Designing an antibody against a DUF3090 family protein

A tyrosine on an acidic loop marked the site on the target, a DUF3090 family protein from Chloroflexota. The binder was an antibody Fv.

Target sequence: MVNFDNELNKVEYIKPMTSGEPGNRIFSIELYTIQKSYKIFVEKEQLISVSEYIIKNLYNINIPKADVGENKEDLDYIDEEIKSNNIQIEIHNNNKIFIIYFREETETEIYNKLKINLNFNQALFFAKSSLELASKGRPLCKLCYRPMNENDKSDFSPNICINCPRKNGHYKQ

Starting design: VH: QVQLLESGAELARPGASVKLSCKASGYTFTRSAMQWVRQRPGQGLEWIGAIIVEYGITRYSQKFKGKATLTADTSSSTASMQLSSLASEDSAVYYCARLTKTESYWGQGTSVTVSS VL: DIQMTQSPSSLSASLGGKVTITCKANQDISNKLAWYQHKPGKGPRLLIYYASNLASGISSRFSGSGSGRDYSFSISNLEPEDAATYYCLQKHELLITFGGGTKLEIK

Folding the sequences together gives this model.
């Protein structure tokens, strides 16, 4: 069992953020709980991977509108800043939550920073927002949520990518 | 230049409600929290609560839960506090404040007097 | 909730002297403590942030120190304008807490 510095059972708000220049962007998460506000610095690819896991497991649920933060000033009321280069996620269907583990891995140790529970609506909001943020404003496929370039749009439905792996609700060959 | 301009003095009867306002300028209102603090005559500063403006997230001191309600209007850059069920112990000067890590900006204070 | 115990509640000192005020938190607040000066008819003024850093425009006669749960604030070479009430304030979490205040008189 991994020991965590903080365990948060209720998240009020979670939003992905970026700052910096194209090709050298810094990704973070603004997280608000009953007691504290957090800024969690994360790797882009882990943010994407976590978000795709959420979408994969909840593809039949209505997805709320995204809310993304890009190149905005940080809130002047952030209580803690955390670095996390190692993120794990799991789904607990019986409780209808995702559990996200934010960790910092060094060459010799793993420092457990935060463990949070997101209900399915919070998780979908976070995942969609994260994928939109990572796409740099390109539209997302409504089925697989991958960024679409101009040439990726389907002729039959402009909101769905060509050869979408999730067409018909399942992965295609 | 950061400025916080509070509404004028209030005279109220017990059981009434008042709404105090705080107009902010000189900074990005939505990316900041607004704090509310009071001082009763002869007493120290009491933190009432805060609103994180962009998200509408509010926090209240346990003493002021049910007493104070914090809101913000981003279109007018105005934070507001409603005080309900006023009693004589609510007579005080009420401040709005922006308290960053390194800086402190306060309104001029709004006097609320509750008298029968 | 984090509770701040500030002492003394009042204090009297001579011009040119030095005073020290303390605040104790009921838990570790990681130096997220500020000191404020408050005079009647004016808004509070930030003197010290993060336990020991002088705020912009504040005289070096003011100083702060401490860590963990125990913090101190000092004013040296007292001047008549230093007569005020002084507060510590913690910002370790979203629920802010003031100390009870220290009223300083200059005799």
């Amino acid at each position: 069992m991994v020991n965590f510095d903080n365990e948060l059972n209720k998240v009020e708000y979670i939003k992905p953020m970026t700052s910096g220049e194209p090709g050298n962007r810094i990704f973070s998460i603004e997280l608000y709980t009953i007691q504290k506000s957090y800024k969690i610095f994360v790797e882009k690819e882990q943010l994407i991977s976590v978000s795709e896991y959420i979408i994969k497991n909840l593809y039949n649920i209505n997805i709320p509108k995204a809310d993304v933060g890009e190149n905005k000033e940080d809130l002047d009321y952030i209580d803690e800043e955390i670095k996390s280069n190692n993120i794990q996620i799991e789904i607990h269907n019986n409780n209808k939550i995702f559990i996200i583990y934010f960790r910092e891995e060094t060459e010799t140790e793993i420092y457990n920073k935060l463990k949070i529970n997101l209900n399915f609506n919070q998780a979908l909001f976070f995942a969609k927002s994260s994928l939109e943020l990572a796409s740099k404003g390109r539209p997302l496929c409504k089925l697989c949520y991958r960024p679409m370039n101009e040439n990726d749009k389907s002729d039959f439905s402009p909101n769905i990518c060509i050869n979408c792996p999730r067409k018909n609700g399942h992965y295609k060959q | 230049q950061v400025q916080l301009l509070e509404s004028g003095a209030e005279l109220a009867r017990p059981g009434a409600s008042v709404k105090l306002s705080c107009k902010a300028s000189g900074y990005t209102f939505t990316r900041s929290a607004m704090q509310w603090v009071r001082q009763r005559p002869g007493q120290g500063l009491e933190w009432i609560g805060a609103i994180i403006v962009e998200y509408g997230i509010t926090r209240y001191s346990q003493k002021f839960k049910g007493k104070a309600t914090l809101t913000a209007d981003t279109s007018s850059s105005t934070a507001s506090m409603q005080l309900s069920s006023l009693a004589s112990e609510d007579s005080a000067v009420y401040y709005c404040a922006r308290l960053t890590k390194t800086e402190s900006y306060w309104g001029q204070g709004t006097s609320v007097t509750v008298s029968s | 909730d984090i509770q701040m115990t500030q002492s003394p509640s009042s204090l009297s000192a001579s011009l040119g002297g030095k005073v020290t005020i303390t605040c104790k938190a009921n838990q570790d607040i990681s130096n997220k403590l500020a000191w404020y000066q408050h005079k009647p008819g004016k808004g509070p003024r930030l003197l010290i942030y993060y336990a020991s850093n002088l705020a912009s425009g504040i005289s070096s006669r003011f100083s702060g120190s401490g860590s963990g749960r125990d913090y101190s604030f000092s004013i040296s070479n007292l001047e008549p304008e230093d007569a005020a009430t002084y507060y510590c304030l913690q910002k370790h979490e979203l629920l802010i807490t003031f100390g009870g205040g220290t009223k300083l008189e200059i005799k």

Numbering runs sequentially along each chain. Binder residues are labelled heavy or light, and all others belong to the target. The structures and the direction of every binding change came from computation, and no measurement confirmed them.

The loop tyrosine, Y77, lay close in sequence to E73, D76 and D79. Beside this loop, strands presented Y13, K15, E30 and Y32, which the heavy chain covered, while the light chain reached Q35 and K36. Each step mutated the best design so far, the incumbent, and was ranked against it.

Step 1 was light L94Q. The leucine had rested against Q35 and K36, with a backbone hydrogen bond to Q35. The variant ranked far worse. It could not be placed reliably on the target, perhaps because a long polar side chain replaced the leucine's packing poorly.

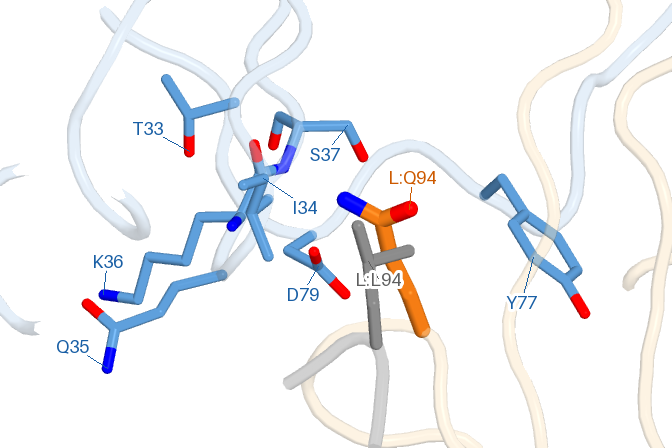
Light L94Q near target Q35, K36 and D79, with the old side chain gray, the new one orange and target residues blue. These views use one predicted model apiece and draw its polar contacts as dashes; the text follows the consensus of the predictions, so the two can differ.

Step 2, heavy T100D, changed a CDR-H3 threonine that lay against D76. This ranked far worse, and the complex was left uncertain. Two neighboring carboxylates would be expected to repel each other.

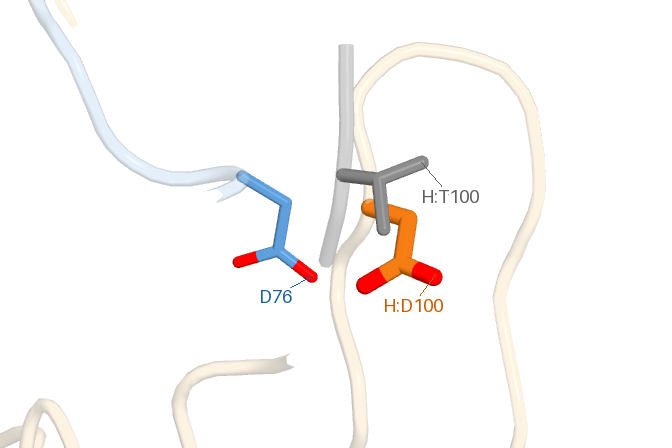
Heavy T100D, overlaid on the incumbent's pose, with target D76.

Step 3 combined light H92Y+L94S in CDR-L3. The histidine had touched K36, and the leucine Q35 and K36. The pair ranked better and became the incumbent. The tyrosine still lay on K36, while the serine hydrogen-bonded to D79 through both side chain and backbone. Heavy A33 gained a backbone bond to D76, though heavy T28, R31 and R59 each lost a contact. A small hydroxyl plausibly suited D79, but neither mutation was tested alone.

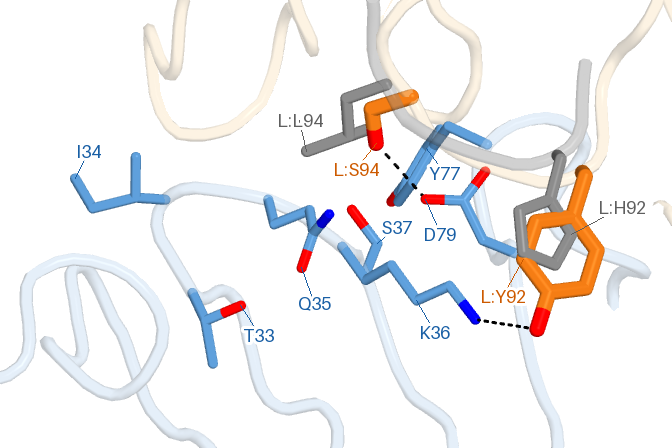
Light H92Y+L94S with target Q35, K36, Y77 and D79.

In step 4, heavy Y55R+light Y92E replaced two tyrosines. The heavy one had covered Y13, K15 and Y32 and hydrogen-bonded to E30, and the light one had lain on K36. The result ranked far worse, with no dependable binding geometry. Either charged side chain may have been a poor substitute for a ring, and the arginine may also have come too near K15.

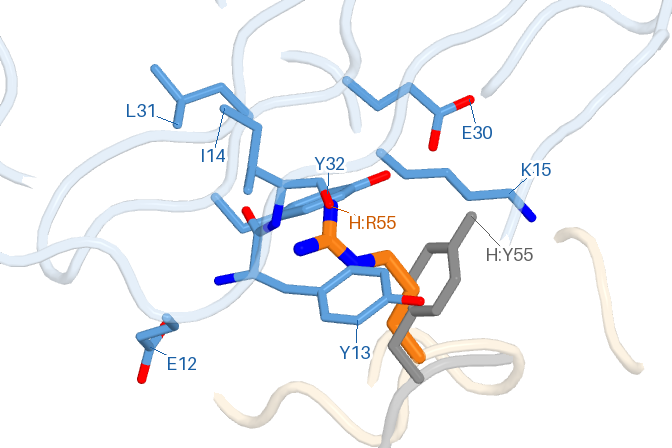
Heavy Y55R, overlaid on the incumbent's pose, with target Y13, K15, E30 and Y32.

Step 5 was heavy A33L+light K32Y. The alanine had touched Y77 and bonded to D76 through its backbone, and the lysine had bonded to the backbone of D79. This variant ranked far worse and found no convincing placement. Crowding near Y77 or the loss of a positive charge by the acidic loop could have been responsible.

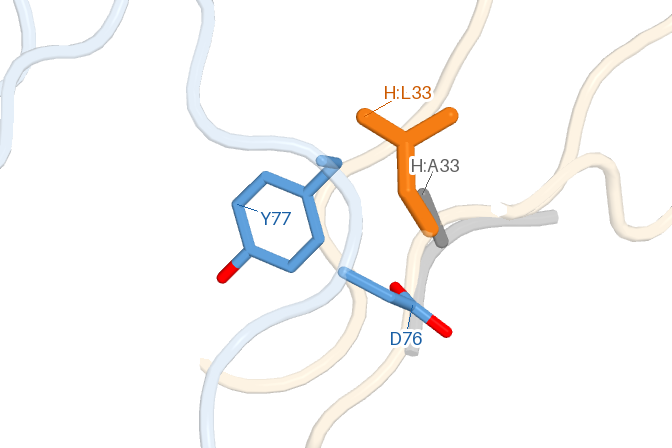
Heavy A33L beside target D76 and Y77.

Step 6, heavy I52A+I57F, altered two CDR-H2 isoleucines. Both had leaned on Y32, and heavy I52 also on Y77. The ranking was far worse and the pose unresolved. Shrinking one side chain while enlarging the other probably spoiled a close hydrophobic fit, though their effects could not be separated.

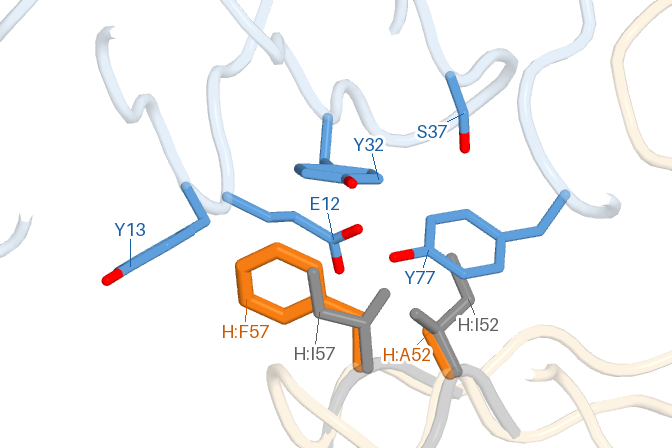
Heavy I52A+I57F, overlaid on the incumbent's pose, with target Y32 and Y77.

Step 7 tested heavy I52Y alone, at the isoleucine spanning Y32 and Y77. It too ranked far worse, without a trustworthy pose. The space by those two rings seemed to suit a medium aliphatic side chain better than another ring.

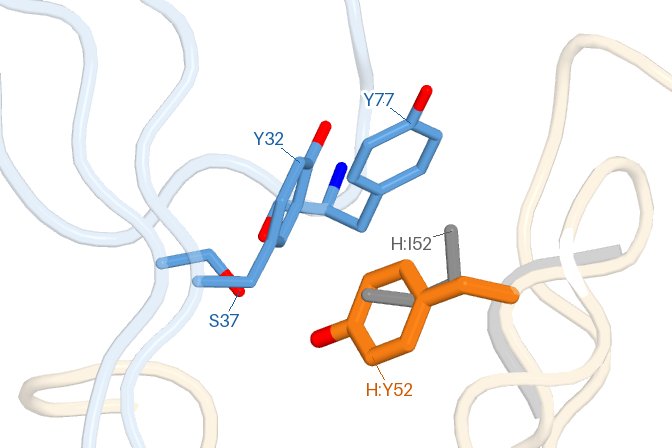
Heavy I52Y, overlaid on the incumbent's pose, with target Y32 and Y77.

Step 8 paired heavy T28G+light K91H. In the incumbent, the threonine only grazed E73, and the lysine only grazed D76 and D79. The pair ranked far worse, and no reliable complex emerged. Such slight contacts did not explain the drop, although lost positive charge or added loop flexibility might have contributed.

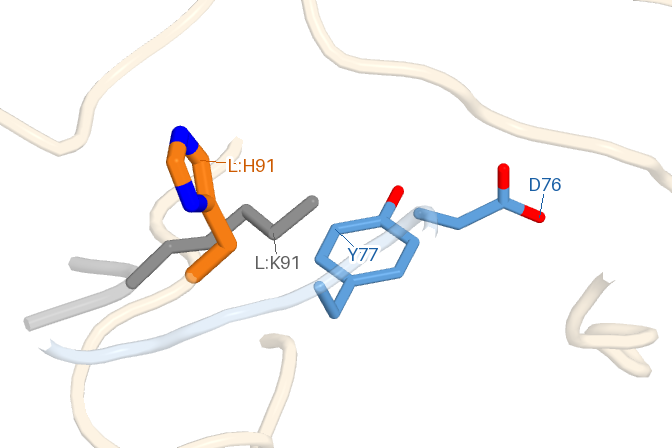
Light K91H near target D76 and Y77.

Step 9, light E93K, reversed the charge of a glutamate that had hydrogen-bonded to Q35 and lain against Q35 and K36. The reversal ranked far worse. The lysine kept only the K36 contact, while heavy I57 picked up one with E12. Losing Q35 and putting like charges together were the likely costs.

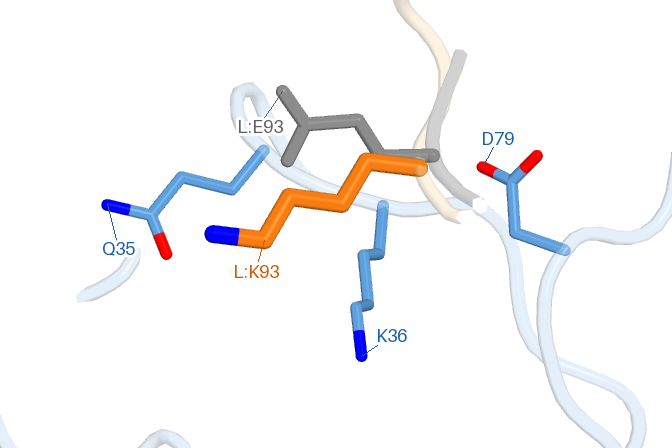
Light E93K with target Q35, K36 and D79.

Step 10 was heavy R59Y+R98H. Heavy R59 had formed a salt bridge with E12 and a hydrogen bond to the T33 backbone, and heavy R98 a salt bridge with D76. The double mutant ranked far worse and could not be positioned with confidence. Neither replacement carries a dependable positive charge, so lost ion pairing probably mattered at one or both sites.

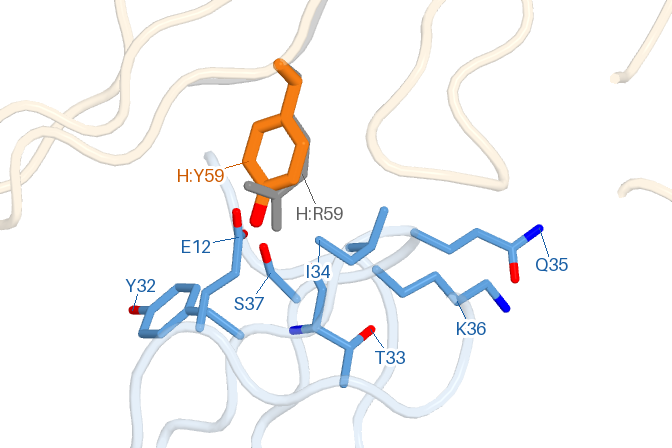
Heavy R59Y, overlaid on the incumbent's pose, with target E12, T33 and I34.

Step 11 introduced light S94K at the serine bonded to D79. It ranked far worse. The lysine formed no salt bridge with D79, instead lying against Y77 and bonding to it through the backbone. Heavy T28 regained its bond to E73, but light E93 lost its Q35 bond and K36 contact. The longer side chain apparently could not use the serine's niche, despite its complementary charge.

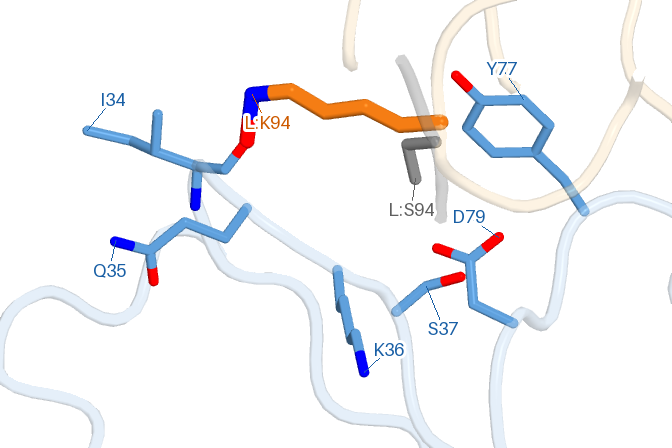
Light S94K with target Q35, K36, Y77 and D79.

Step 12, light I96R, changed an isoleucine with no consistent target contact. This variant ranked better and took over as incumbent. The arginine lay along Y77 and formed a salt bridge with D79. Heavy Q35 and heavy A50 also met Y77, and heavy T28 bonded to E73, while light E93 lost its K36 contact. Arginine probably fitted because its long, flat-tipped side chain could cover a ring and reach a carboxylate at once.

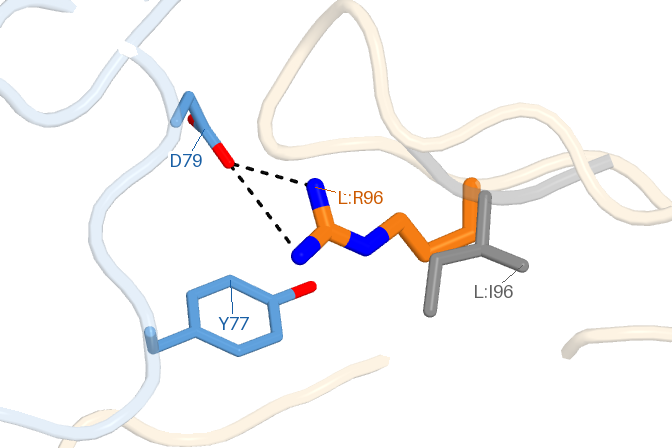
Light I96R with target Y77 and D79.

Step 13 was light S30D, at a CDR-L1 serine that made no lasting contact with the target. It ranked about the same, and the incumbent stayed. The aspartate also remained clear of the target, which probably explained the tolerance, although light K32 lost its bond to the D79 backbone.

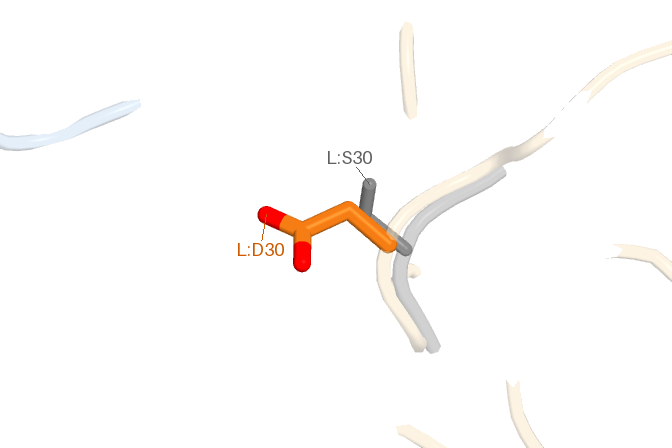
Light S30D, with no target residue near enough to be drawn.

Step 14 combined heavy T28F+Y55V. The threonine had hydrogen-bonded to E73, and the tyrosine had covered Y13, K15 and Y32 while bonding to E30. The ranking barely moved, so the pair was not kept. The phenylalanine rested on E73, and the valine retained Y13 and Y32. Heavy S32 lost its D76 bond, heavy E54 came close to the like-charged E30, and heavy R31 traded packing on E73 for N71. The nonpolar contacts may have sufficed, or a gain may have masked a loss.

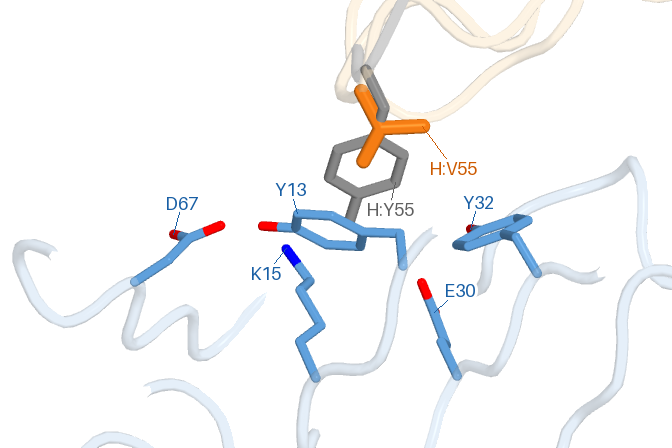
Heavy Y55V with target Y13, K15, E30 and Y32.

Step 15 was light S94V. In the current incumbent, the serine's side chain bonded to D79 and the S37 backbone, and its own backbone to Q35, Y77 and D79. Valine ranked far worse. It preserved the main-chain bonds and touched Q35, K36 and Y77, but made neither side-chain bond. Heavy A50 also lost Y77, and light E93 its Q35 bond. Added packing seemingly could not replace the hydroxyl.

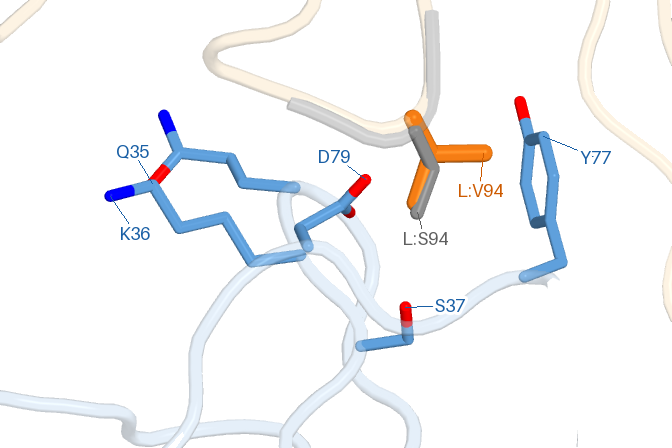
Light S94V with target Q35, K36, S37, Y77 and D79.

Step 16, heavy A33I+light S94N, changed the alanine against D76 and Y77 and the serine linking Q35, S37, Y77 and D79. Together they ranked far worse. The isoleucine kept the backbone bond to D76 but packed there instead of on Y77. The asparagine bonded to the backbone from T33 to Q35 and left D79. Heavy S32 lost its D76 bond, and heavy Q35 its Y77 contact. Either larger residue may have dislodged the acidic loop.

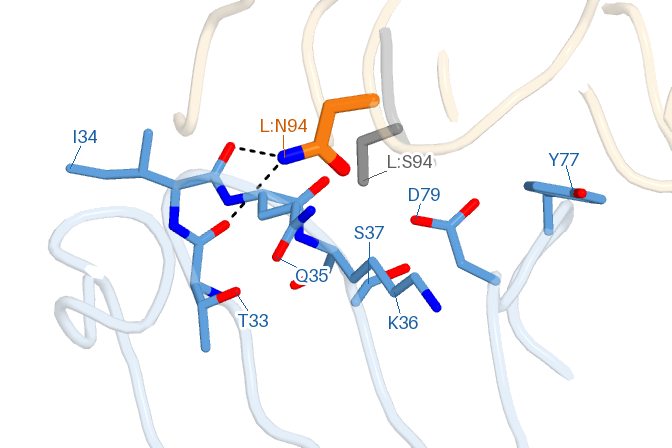
Light S94N with target T33, I34, Q35 and D79.

The best design was the incumbent from step 12, carrying light H92Y+L94S+I96R, all in CDR-L3. It ranked far better than the start, and its interface was predicted with confidence.

Final design: VH: QVQLLESGAELARPGASVKLSCKASGYTFTRSAMQWVRQRPGQGLEWIGAIIVEYGITRYSQKFKGKATLTADTSSSTASMQLSSLASEDSAVYYCARLTKTESYWGQGTSVTVSS VL: DIQMTQSPSSLSASLGGKVTITCKANQDISNKLAWYQHKPGKGPRLLIYYASNLASGISSRFSGSGSGRDYSFSISNLEPEDAATYYCLQKYESLRTFGGGTKLEIK

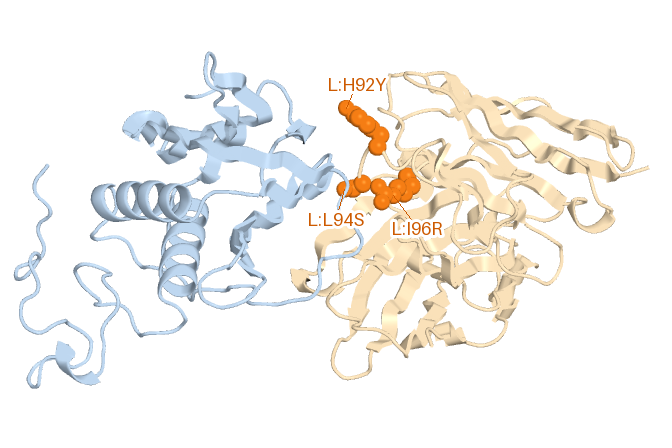
The final complex, with the target pale blue, the binder pale orange and side chains that differ from the start as orange spheres.

The predictions favored a binder that enclosed Y77 and met the aspartates around it with positive charges and hydroxyls. The clearest preferences were arginine at light 96 for Y77 and D79, a small hydroxyl at light 94, glutamate at light 93 beside Q35 and K36, and isoleucine at heavy 52 against Y32 and Y77. Evidence from paired mutations, which was less certain, supported a small heavy 33, tyrosine at light 92, arginines at heavy 59 and 98, and lysines at light 32 and 91. Heavy R31 and heavy E54 formed further salt bridges but went untested. Light 30 tolerated an aspartate, and heavy 28 and 55 accepted nonpolar replacements together.

The predictions argued against an acid at heavy 100 beside D76, a lysine at light 93 beside K36, a bulky ring at heavy 52, and larger or nonpolar replacements for light S94. Positive charge was favored where it could reach an acidic partner without displacing the hydrogen bonds around it.